# Nanobody mutations against a Mucilaginibacter DinB-like protein

The target was a DinB-like domain-containing protein from Mucilaginibacter.

Target sequence: MIQSSLTHRLKDQHRAITPIIIKLNDRQIQQHVIRGKWSIHEHIAHLAKYQPVFIDRVRKILLMDNPEFEKYSAEDDDGFEIYCAFTTYELLKKISTDREVIYNLVTKLSPDKLDRKGSHPQYGKLDILEWTEFFLLHEAHHLFAIFQLTHSII

Starting nanobody, numbered sequentially along the chain: QVQLVESGGGMVQPGGSLRLSCAASGFTDDDYNSHWVRRAPGKGPEWVSTISPESGYTSYADSVEGRFTISRDNAKNTLYLQMNSLKPEDTALYYCAKTKKRSNRIYKVYWGQGTQVTVSS

Predicted complex (target, then binder):
């Protein structure tokens, strides 16, 4: 049985992006406030690109016996570069569309499928619910980074 | 004046093949990563593939790996996407793009107009 806290966050957590940035214009969203660090837009692009990565990981866990995954890095992901070139509106639309896929993929699994595991290079064997919690915590980390940047805009 | 023009789209049955082309003109150097991106009806944009300027490095989205091949012909300034084993979910408007990183993570991006691929029975 999947905990209601996890299903609620999976369904709605990404929606926090809009109210955090709602008072900013496109120039402010794309501003590099801190030299060498991501803009708000790049954080959003990363979140948008990370959803296909998570979907692929879950799909492989369902198809393979304990697949081993490599560490993910946005800087090594050729797709991240092109996602940064999409508008913020397009990225938010992509996040919402892929989140519906993720929500249905996870919440409609039979209980025996939820016990299947995949190996993270740092955290070891995780089941699908643990991978989903990791996905949500990673998203929350970036939501907090976006929040901090909105309070650093000049 | 730089320009990217896609061609080779069309209608094809599931399991079929198409080869897309992207002709580039007006570029003064070749220090750009080249990409294919697609936009399916009702979905946001999706990265498909990238090829480096030296052509020794290619990458693919998991959804197309093993079925699609990106390549280029520097003499013709043309980028290609060979699409095999096409599926209905590959139906989309396909764009080529060129990117070059500038200072402070600002990317210069050039887009084509797109070519339609429709996979249906």
């Amino acid at each position: 049985m999947i905990q209601s806290s996890l299903t609620h966050r999976l369904k709605d957590q990404h929606r926090a992006i809009t109210p955090i940035i709602i008072k900013l214009n496109d120039r402010q969203i794309q501003q590099h406030v801190i030299r060498g660090k991501w803009s708000i837009h790049e954080h959003i692009a990363h979140l948008a690109k990370y959803q296909p990565v998570f979907i692929d990981r879950v799909r492989k866990i369902l198809l393979m016996d304990n697949p081993e995954f490599e560490k993910y890095s946005a800087e090594d992901d050729d797709g991240f570069e092109i996602y940064c070139a999409f508008t913020t509106y397009e990225l938010l639309k992509k996040i919402s569309t892929d989140r519906e896929v993720i929500y249905n993929l996870v919440t409609k699994l039979s209980p025996d499928k939820l016990d299947r595991k995949g190996s993270h290079p740092q955290y070891g064997k995780l089941d699908i619910l643990e991978w989903t919690e990791f996905f949500l915590l990673h998203e929350a980390h970036h939501l907090f980074a976006i929040f901090q940047l909105t309070h650093s805009i000049i | 004046q730089v320009q990217l023009v896609e061609s080779g789209g069309g209608m094809v049955q599931p399991g079929g093949s198409l080869r897309l082309s992207c002709a580039a003109s007006g570029f003064t150097d070749d220090d750009y990563n080249s990409h294919w991106v697609r936009r399916a009806p009702g979905k946001g944009p999706e990265w498909v593939s990238t090829i480096s300027p030296e052509s020794g490095y290619t990458s693919y989205a998991d959804s197309v790996e093993g079925r699609f091949t990106i390549s280029r012909d520097n003499a013709k300034n043309t980028l290609y996407l060979q699409m095999n084993s096409l599926k209905p979910e590959d139906t989309a408007l396909y764009y080529c793009a060129k990117t070059k990183k500038r200072s402070n993570r600002i990317y210069k991006v050039y887009w084509g107009q797109g070519t339609q691929v429709t996979v249906s029975s």

All structures and binding outcomes here were computed by a structure prediction model, not measured.

## CDR3 and the target's His32, Glu42 and Glu81

Round 1 introduced R105G/I106G. Binder Arg105 had rested against target Trp38 and Glu42 and formed a salt bridge with Glu75, while binder Ile106 grazed target His32. The pair was predicted to improve binding and became the incumbent. The arginine's interactions largely disappeared, but the Gly106 backbone now hydrogen-bonded to target His32 and Glu42. Glycine's flexibility probably let the main chain settle closer.

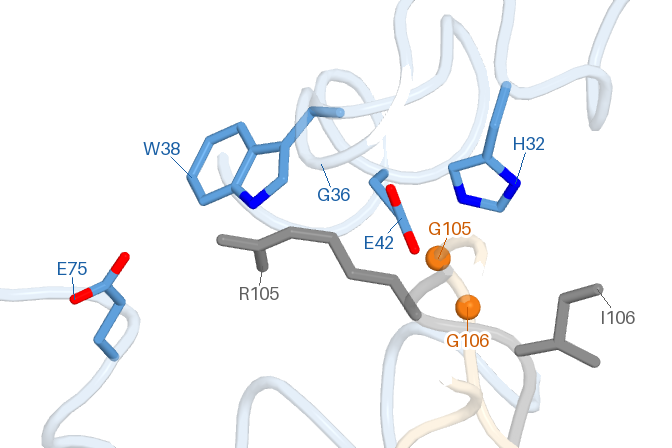
R105G/I106G near target His32, Trp38, Glu42 and Glu75, with old side chains gray, new ones orange and target residues blue. Only one of the repeated predictions is pictured each time, with dashes for its possible hydrogen bonds; some don't hold up in repeat predictions, and the text doesn't count them.

Round 2 tried S103E/G106S, replacing a serine that brushed target Arg35 and the newly bonded glycine. The modelled interface deteriorated, so the incumbent stayed. Glu103 found no lasting partner, and Ser106 lost the backbone bonds, although binder Asn104 gained one to target His32. Even a small side chain at 106 may disfavor the loop's fit.

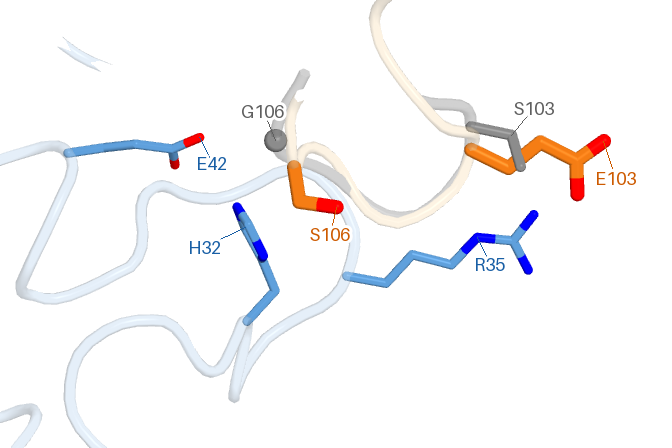
S103E/G106S with target His32, Arg35 and Glu42.

In round 3, T99K/N104D altered Thr99, which hydrogen-bonded to target Glu81, and Asn104, which lightly touched target His32, Arg35 and Gly36. This was predicted to impair binding severely. Lys99 made a salt bridge with Glu81, but binder Asn33 lost its hold on that glutamate, and Asp104 had no steady contact. The long lysine may have crowded the site despite its complementary charge.

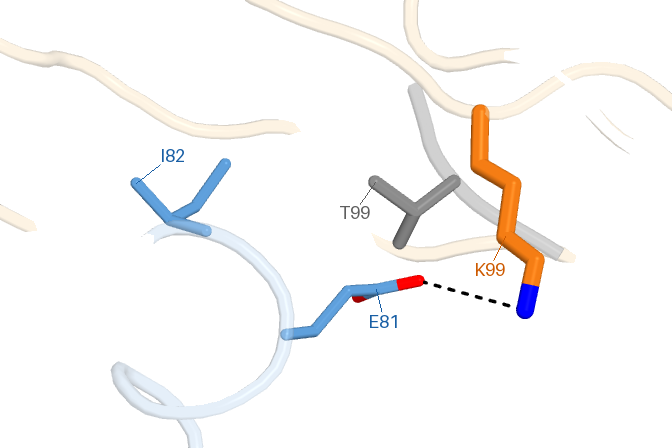
T99K with target Glu81 and Ile82.

Round 4, T99H/Y107H, changed the same threonine along with Tyr107, which lay against target Glu81 and Cys84. The mutations were predicted to destabilize the complex greatly. His99 touched Glu81 without a hydrogen bond, His107 retained only Cys84, and binder Asn33 and His35 lost their packing against Glu81. Again, a larger residue at 99 accompanied disruption around this glutamate, though either mutation could have contributed.

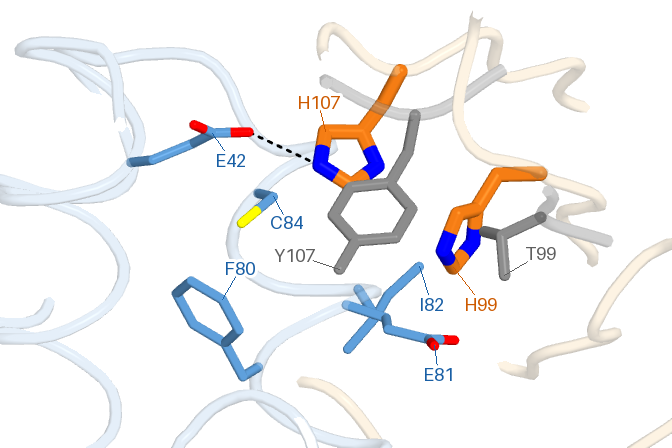
T99H/Y107H with target Phe80, Glu81, Ile82 and Cys84.

## CDR2 and the target's Asp78

Round 5 combined Y57H/N104R. Tyr57 had no regular target partner, and Asn104 only skimmed the target around Arg35. The variant was predicted to bind more tightly and became the incumbent. His57 hydrogen-bonded to target Asp78, and binder Ser59 nestled against the same aspartate. Arg104 sat near the like-charged target Arg35, so the Asp78 contacts seemed the likelier explanation, though neither mutation was tested alone.

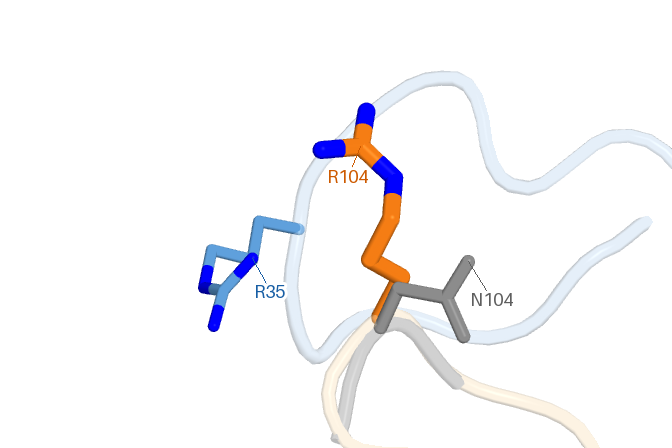
N104R beside target Arg35.

Round 6 tested N33Y/S59Y. Both original residues combined packing with hydrogen bonding, Asn33 to target Glu81 and Ser59 to target Asp78. The change was predicted to be harmful. Tyr59 preserved the serine's interactions, but Tyr33 lost the bond to Glu81, and binder His35 and Thr50 slipped away from Glu81 and Asp78, respectively. The rings were perhaps too bulky for these close polar contacts.

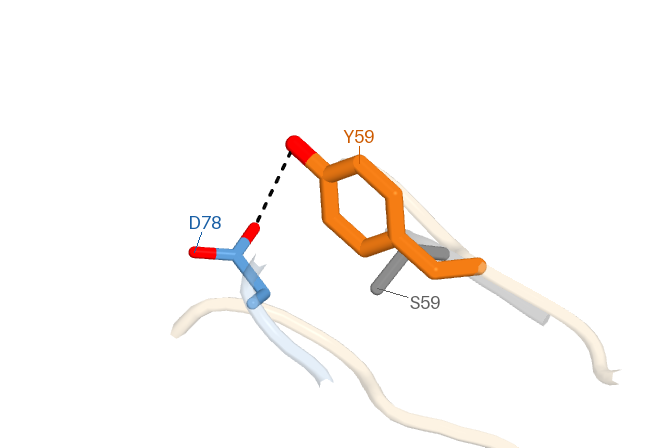
S59Y beside target Asp78.

Round 7, S59I/S103T, revisited the serine bonded to target Asp78 and changed Ser103, by then clear of the target. Predicted binding was essentially unchanged, and the incumbent stayed. Ile59 leaned on Asp78 without hydrogen bonding, while Thr103 remained unengaged. The hydroxyl at 59 therefore appeared dispensable.

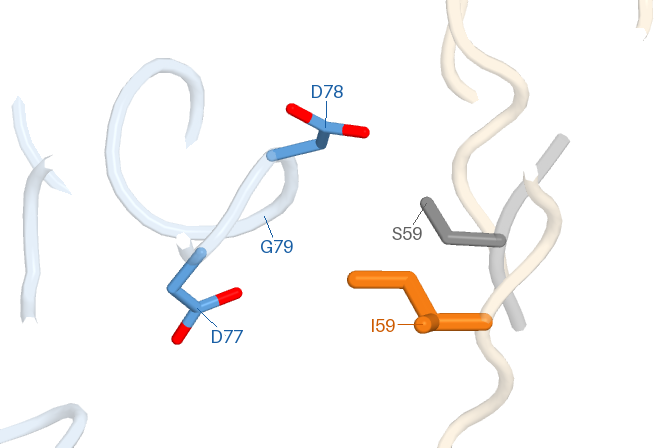
S59I with target Asp77, Asp78 and Gly79.

## Binder residues 105 to 107 and the surroundings of target Glu81

Round 8 brought G106K/Y107F. Gly106 had supplied backbone bonds to target His32 and Glu42, and Tyr107 had covered target Glu81 and Cys84. This design was predicted to bind more weakly. Phe107 maintained the ring's contacts, whereas Lys106 lost the backbone bonds and merely grazed His32. As in round 2, losing the glycine was the more plausible cause.

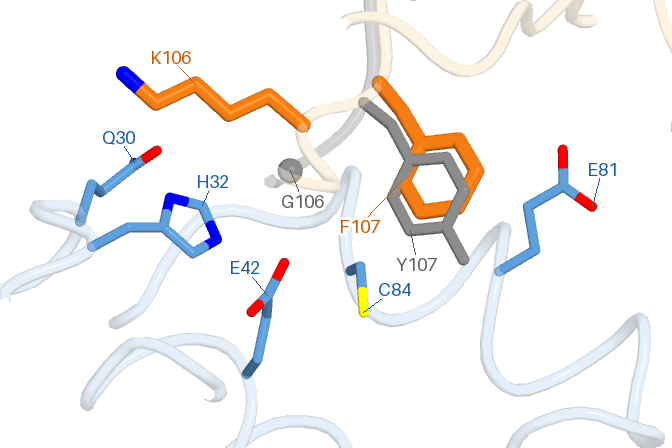
G106K/Y107F with target His32, Glu42, Glu81 and Cys84.

In round 9, T50V/Y107N replaced Thr50, which sat against target Asp78, and the tyrosine over target Glu81 and Cys84. The modelled interface deteriorated. Val50 still met Asp78, but Asn107 held nothing consistently, and binder Gly106 lost its bond to target His32. An aromatic ring at 107 probably provided both contact surface and support for the loop.

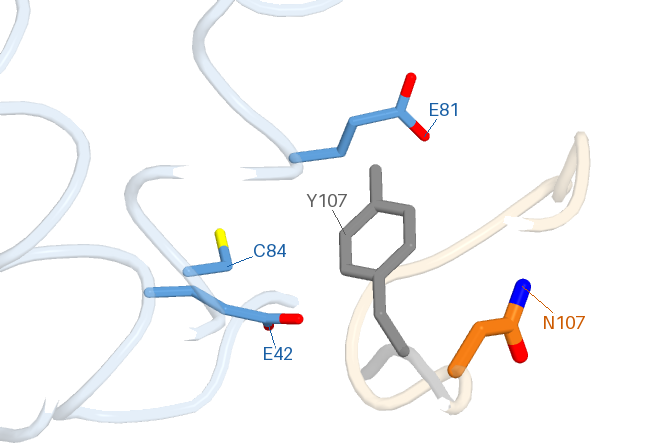
Y107N with target Glu42, Glu81 and Cys84.

Round 10 paired N33D/G105L. Asn33 had hydrogen-bonded to target Glu81, while Gly105 made glancing contact with target His32 and Glu42. The pair was predicted to be very harmful. Asp33 put a negative charge beside Glu81, Leu105 only brushed His32, and neighboring Gly106 lost its backbone bonds. Charge repulsion and a distorted loop could each have played a part.

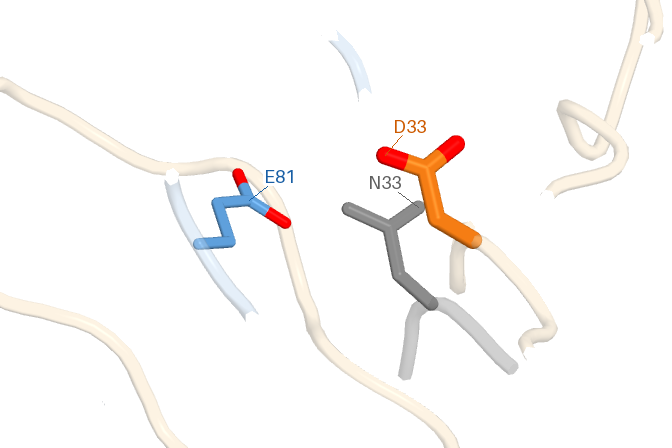
N33D beside target Glu81.

## The target helix from Glu75 to Ile82

Round 11 introduced S52R/T99S into the round 5 incumbent. Ser52 had no stable contact, and Thr99 hydrogen-bonded to target Glu81. The mutations were predicted to stabilize the complex and were carried forward. Arg52 lay along target Asp78, formed a salt bridge with it and hydrogen-bonded to the backbone of target Asp76, while Ser99 kept the Glu81 bond. Arginine's reach and charge likely suited this acidic stretch, although the serine may also have helped.

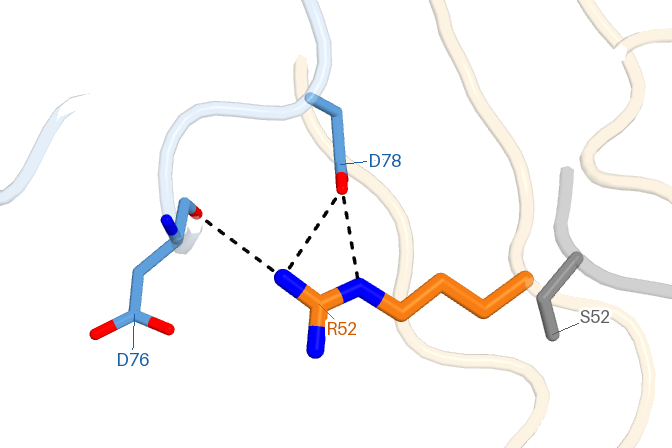
S52R with target Asp76 and Asp78.

Round 12 tried H35L/K101R. His35 had contacted target Glu81 and Ile82, and Lys101 had formed a salt bridge with target Glu75. The change was predicted to impair binding. Arg101 preserved the bridge, but Leu35 no longer met Ile82, although binder Trp111 gained contact there. Histidine's flat ring may have fitted better than a branched side chain.

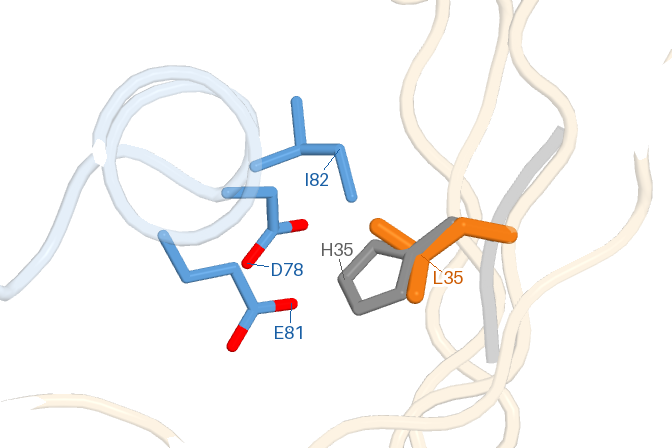
H35L with target Asp78, Glu81 and Ile82.

## The binder loops facing target Arg35, Asp78 and Glu81

Round 13, A97G/R104Y, changed residues with only marginal contacts, Ala97 to target Ile82 and Arg104 to target His32. It was predicted to be harmless but offered no gain and was not kept. Tyr104 rested on target Arg35 and made a main-chain hydrogen bond with target Gly36. Meanwhile, Gly97 was out of contact and binder Val37 lost target Ile82 and Phe86, so gains and losses may have cancelled.

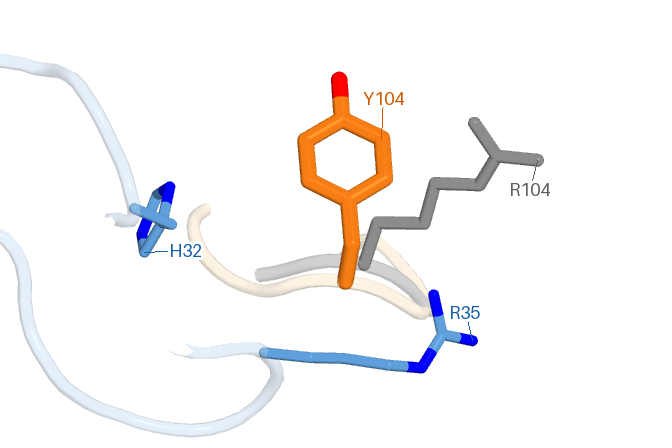
R104Y with target His32 and Arg35.

Round 14 tested H57S/Y107F. His57 by now only skimmed target Asp78, while Tyr107 still lay over target Glu81 and Cys84. Modelled binding stayed about level, leaving the incumbent in place. Ser57 had no steady partner, and Phe107 kept the ring's contacts. This suggested that the tyrosine hydroxyl was unnecessary, and that His57 mattered little once Arg52 engaged Asp78.

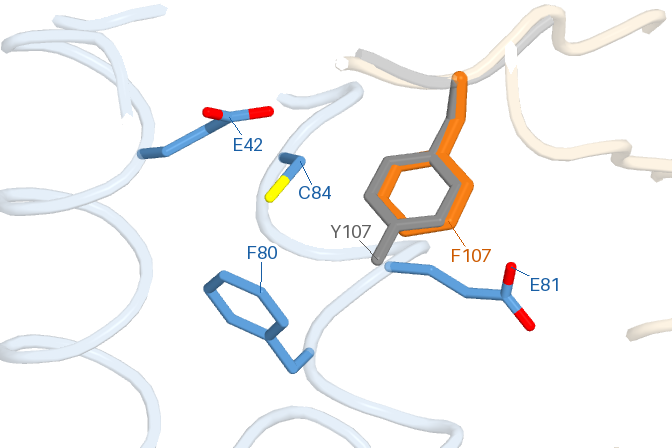
Y107F with target Glu42, Phe80, Glu81 and Cys84.

In round 15, S59T/R104W replaced the serine bonded to target Asp78 and the arginine grazing target His32. The pair was predicted to be neutral and was not adopted. Thr59 retained the hydrogen bond with less packing, and Trp104 engaged target Arg35 and Gly36 as tyrosine had. The contacts did not clearly explain why this brought no benefit.

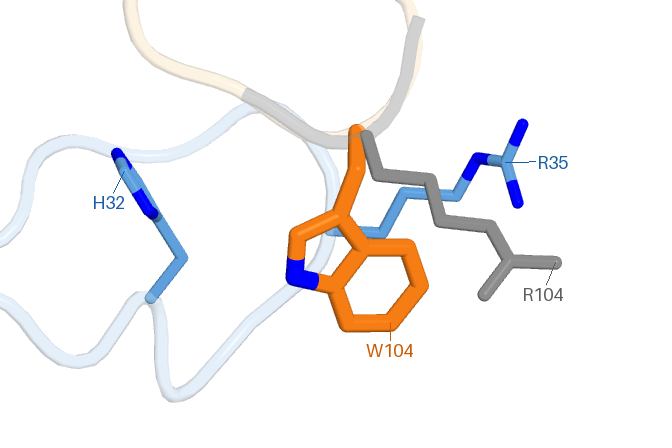
R104W with target His32 and Arg35.

Round 16 combined N33Y/S59R, replacing residues hydrogen-bonded to target Glu81 and Asp78, respectively. The variant was predicted to bind far more weakly. Both new side chains pressed against Asp78, but Arg59 formed no salt bridge. Target Glu81 lost its bonds to binder positions 33 and 99 and its contact with binder His35, while binder Arg102 gained contacts with target Glu42 and Glu81. As in round 6, tyrosine at 33 probably upset the Glu81 network.

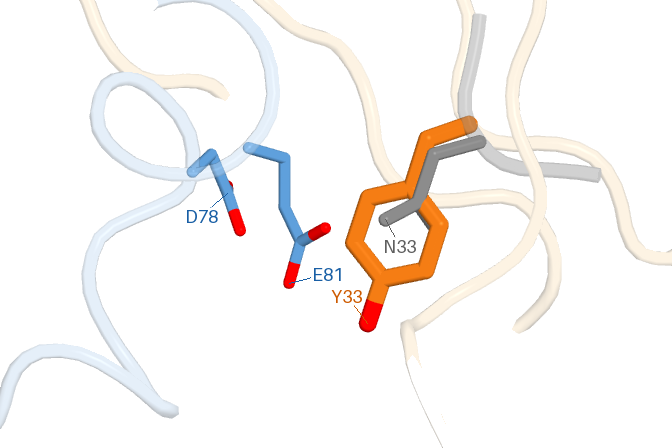
N33Y with target Asp78 and Glu81.

## What the predictions favor

The best design was the round 11 incumbent, carrying S52R/Y57H/T99S/N104R/R105G/I106G. It was predicted to bind far more tightly than the start, with a confidently modelled interface.

Final sequence: QVQLVESGGGMVQPGGSLRLSCAASGFTDDDYNSHWVRRAPGKGPEWVSTIRPESGHTSYADSVEGRFTISRDNAKNTLYLQMNSLKPEDTALYYCAKSKKRSRGGYKVYWGQGTQVTVSS

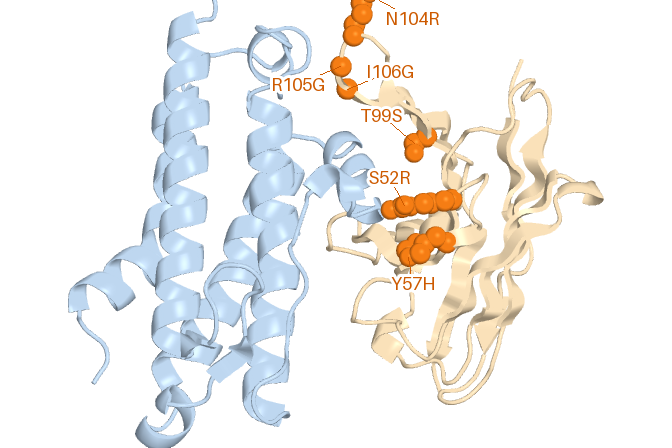
The whole final complex, with the target pale blue, the binder pale orange and side chains that differ from the start as orange spheres.

The predictions favored a binder fitted closely to the target's acidic helix. Target Glu81 was best served by a neutral hydrogen-bond donor at binder Asn33, serine or threonine at 99, and His35 alongside. Target Asp78 suited a long, positive Arg52 supported by Thr50 and Ser59, while binder Lys101 paired with target Glu75.

In CDR3, the models preferred glycines at 105 and 106, with the latter's backbone bonding to target His32 and Glu42, and tyrosine or phenylalanine at 107. The framework residues Val37, Pro45 and Trp47 covered the hydrophobic patch at target Ile82 and Phe86, and binder Arg39 paired with target Glu90, though none of these was varied. Binder positions 57, 59 and 104 tolerated several alternatives.

Because mutations came in pairs, individual effects remain inferences. Still, the predictions argued against bulk or negative charge at 33, leucine at 35, large residues at 99, any side chain at 106, and smaller polar residues at 107. They favored adding contacts only where the network around target Glu81 and the CDR3 backbone bonds stayed intact.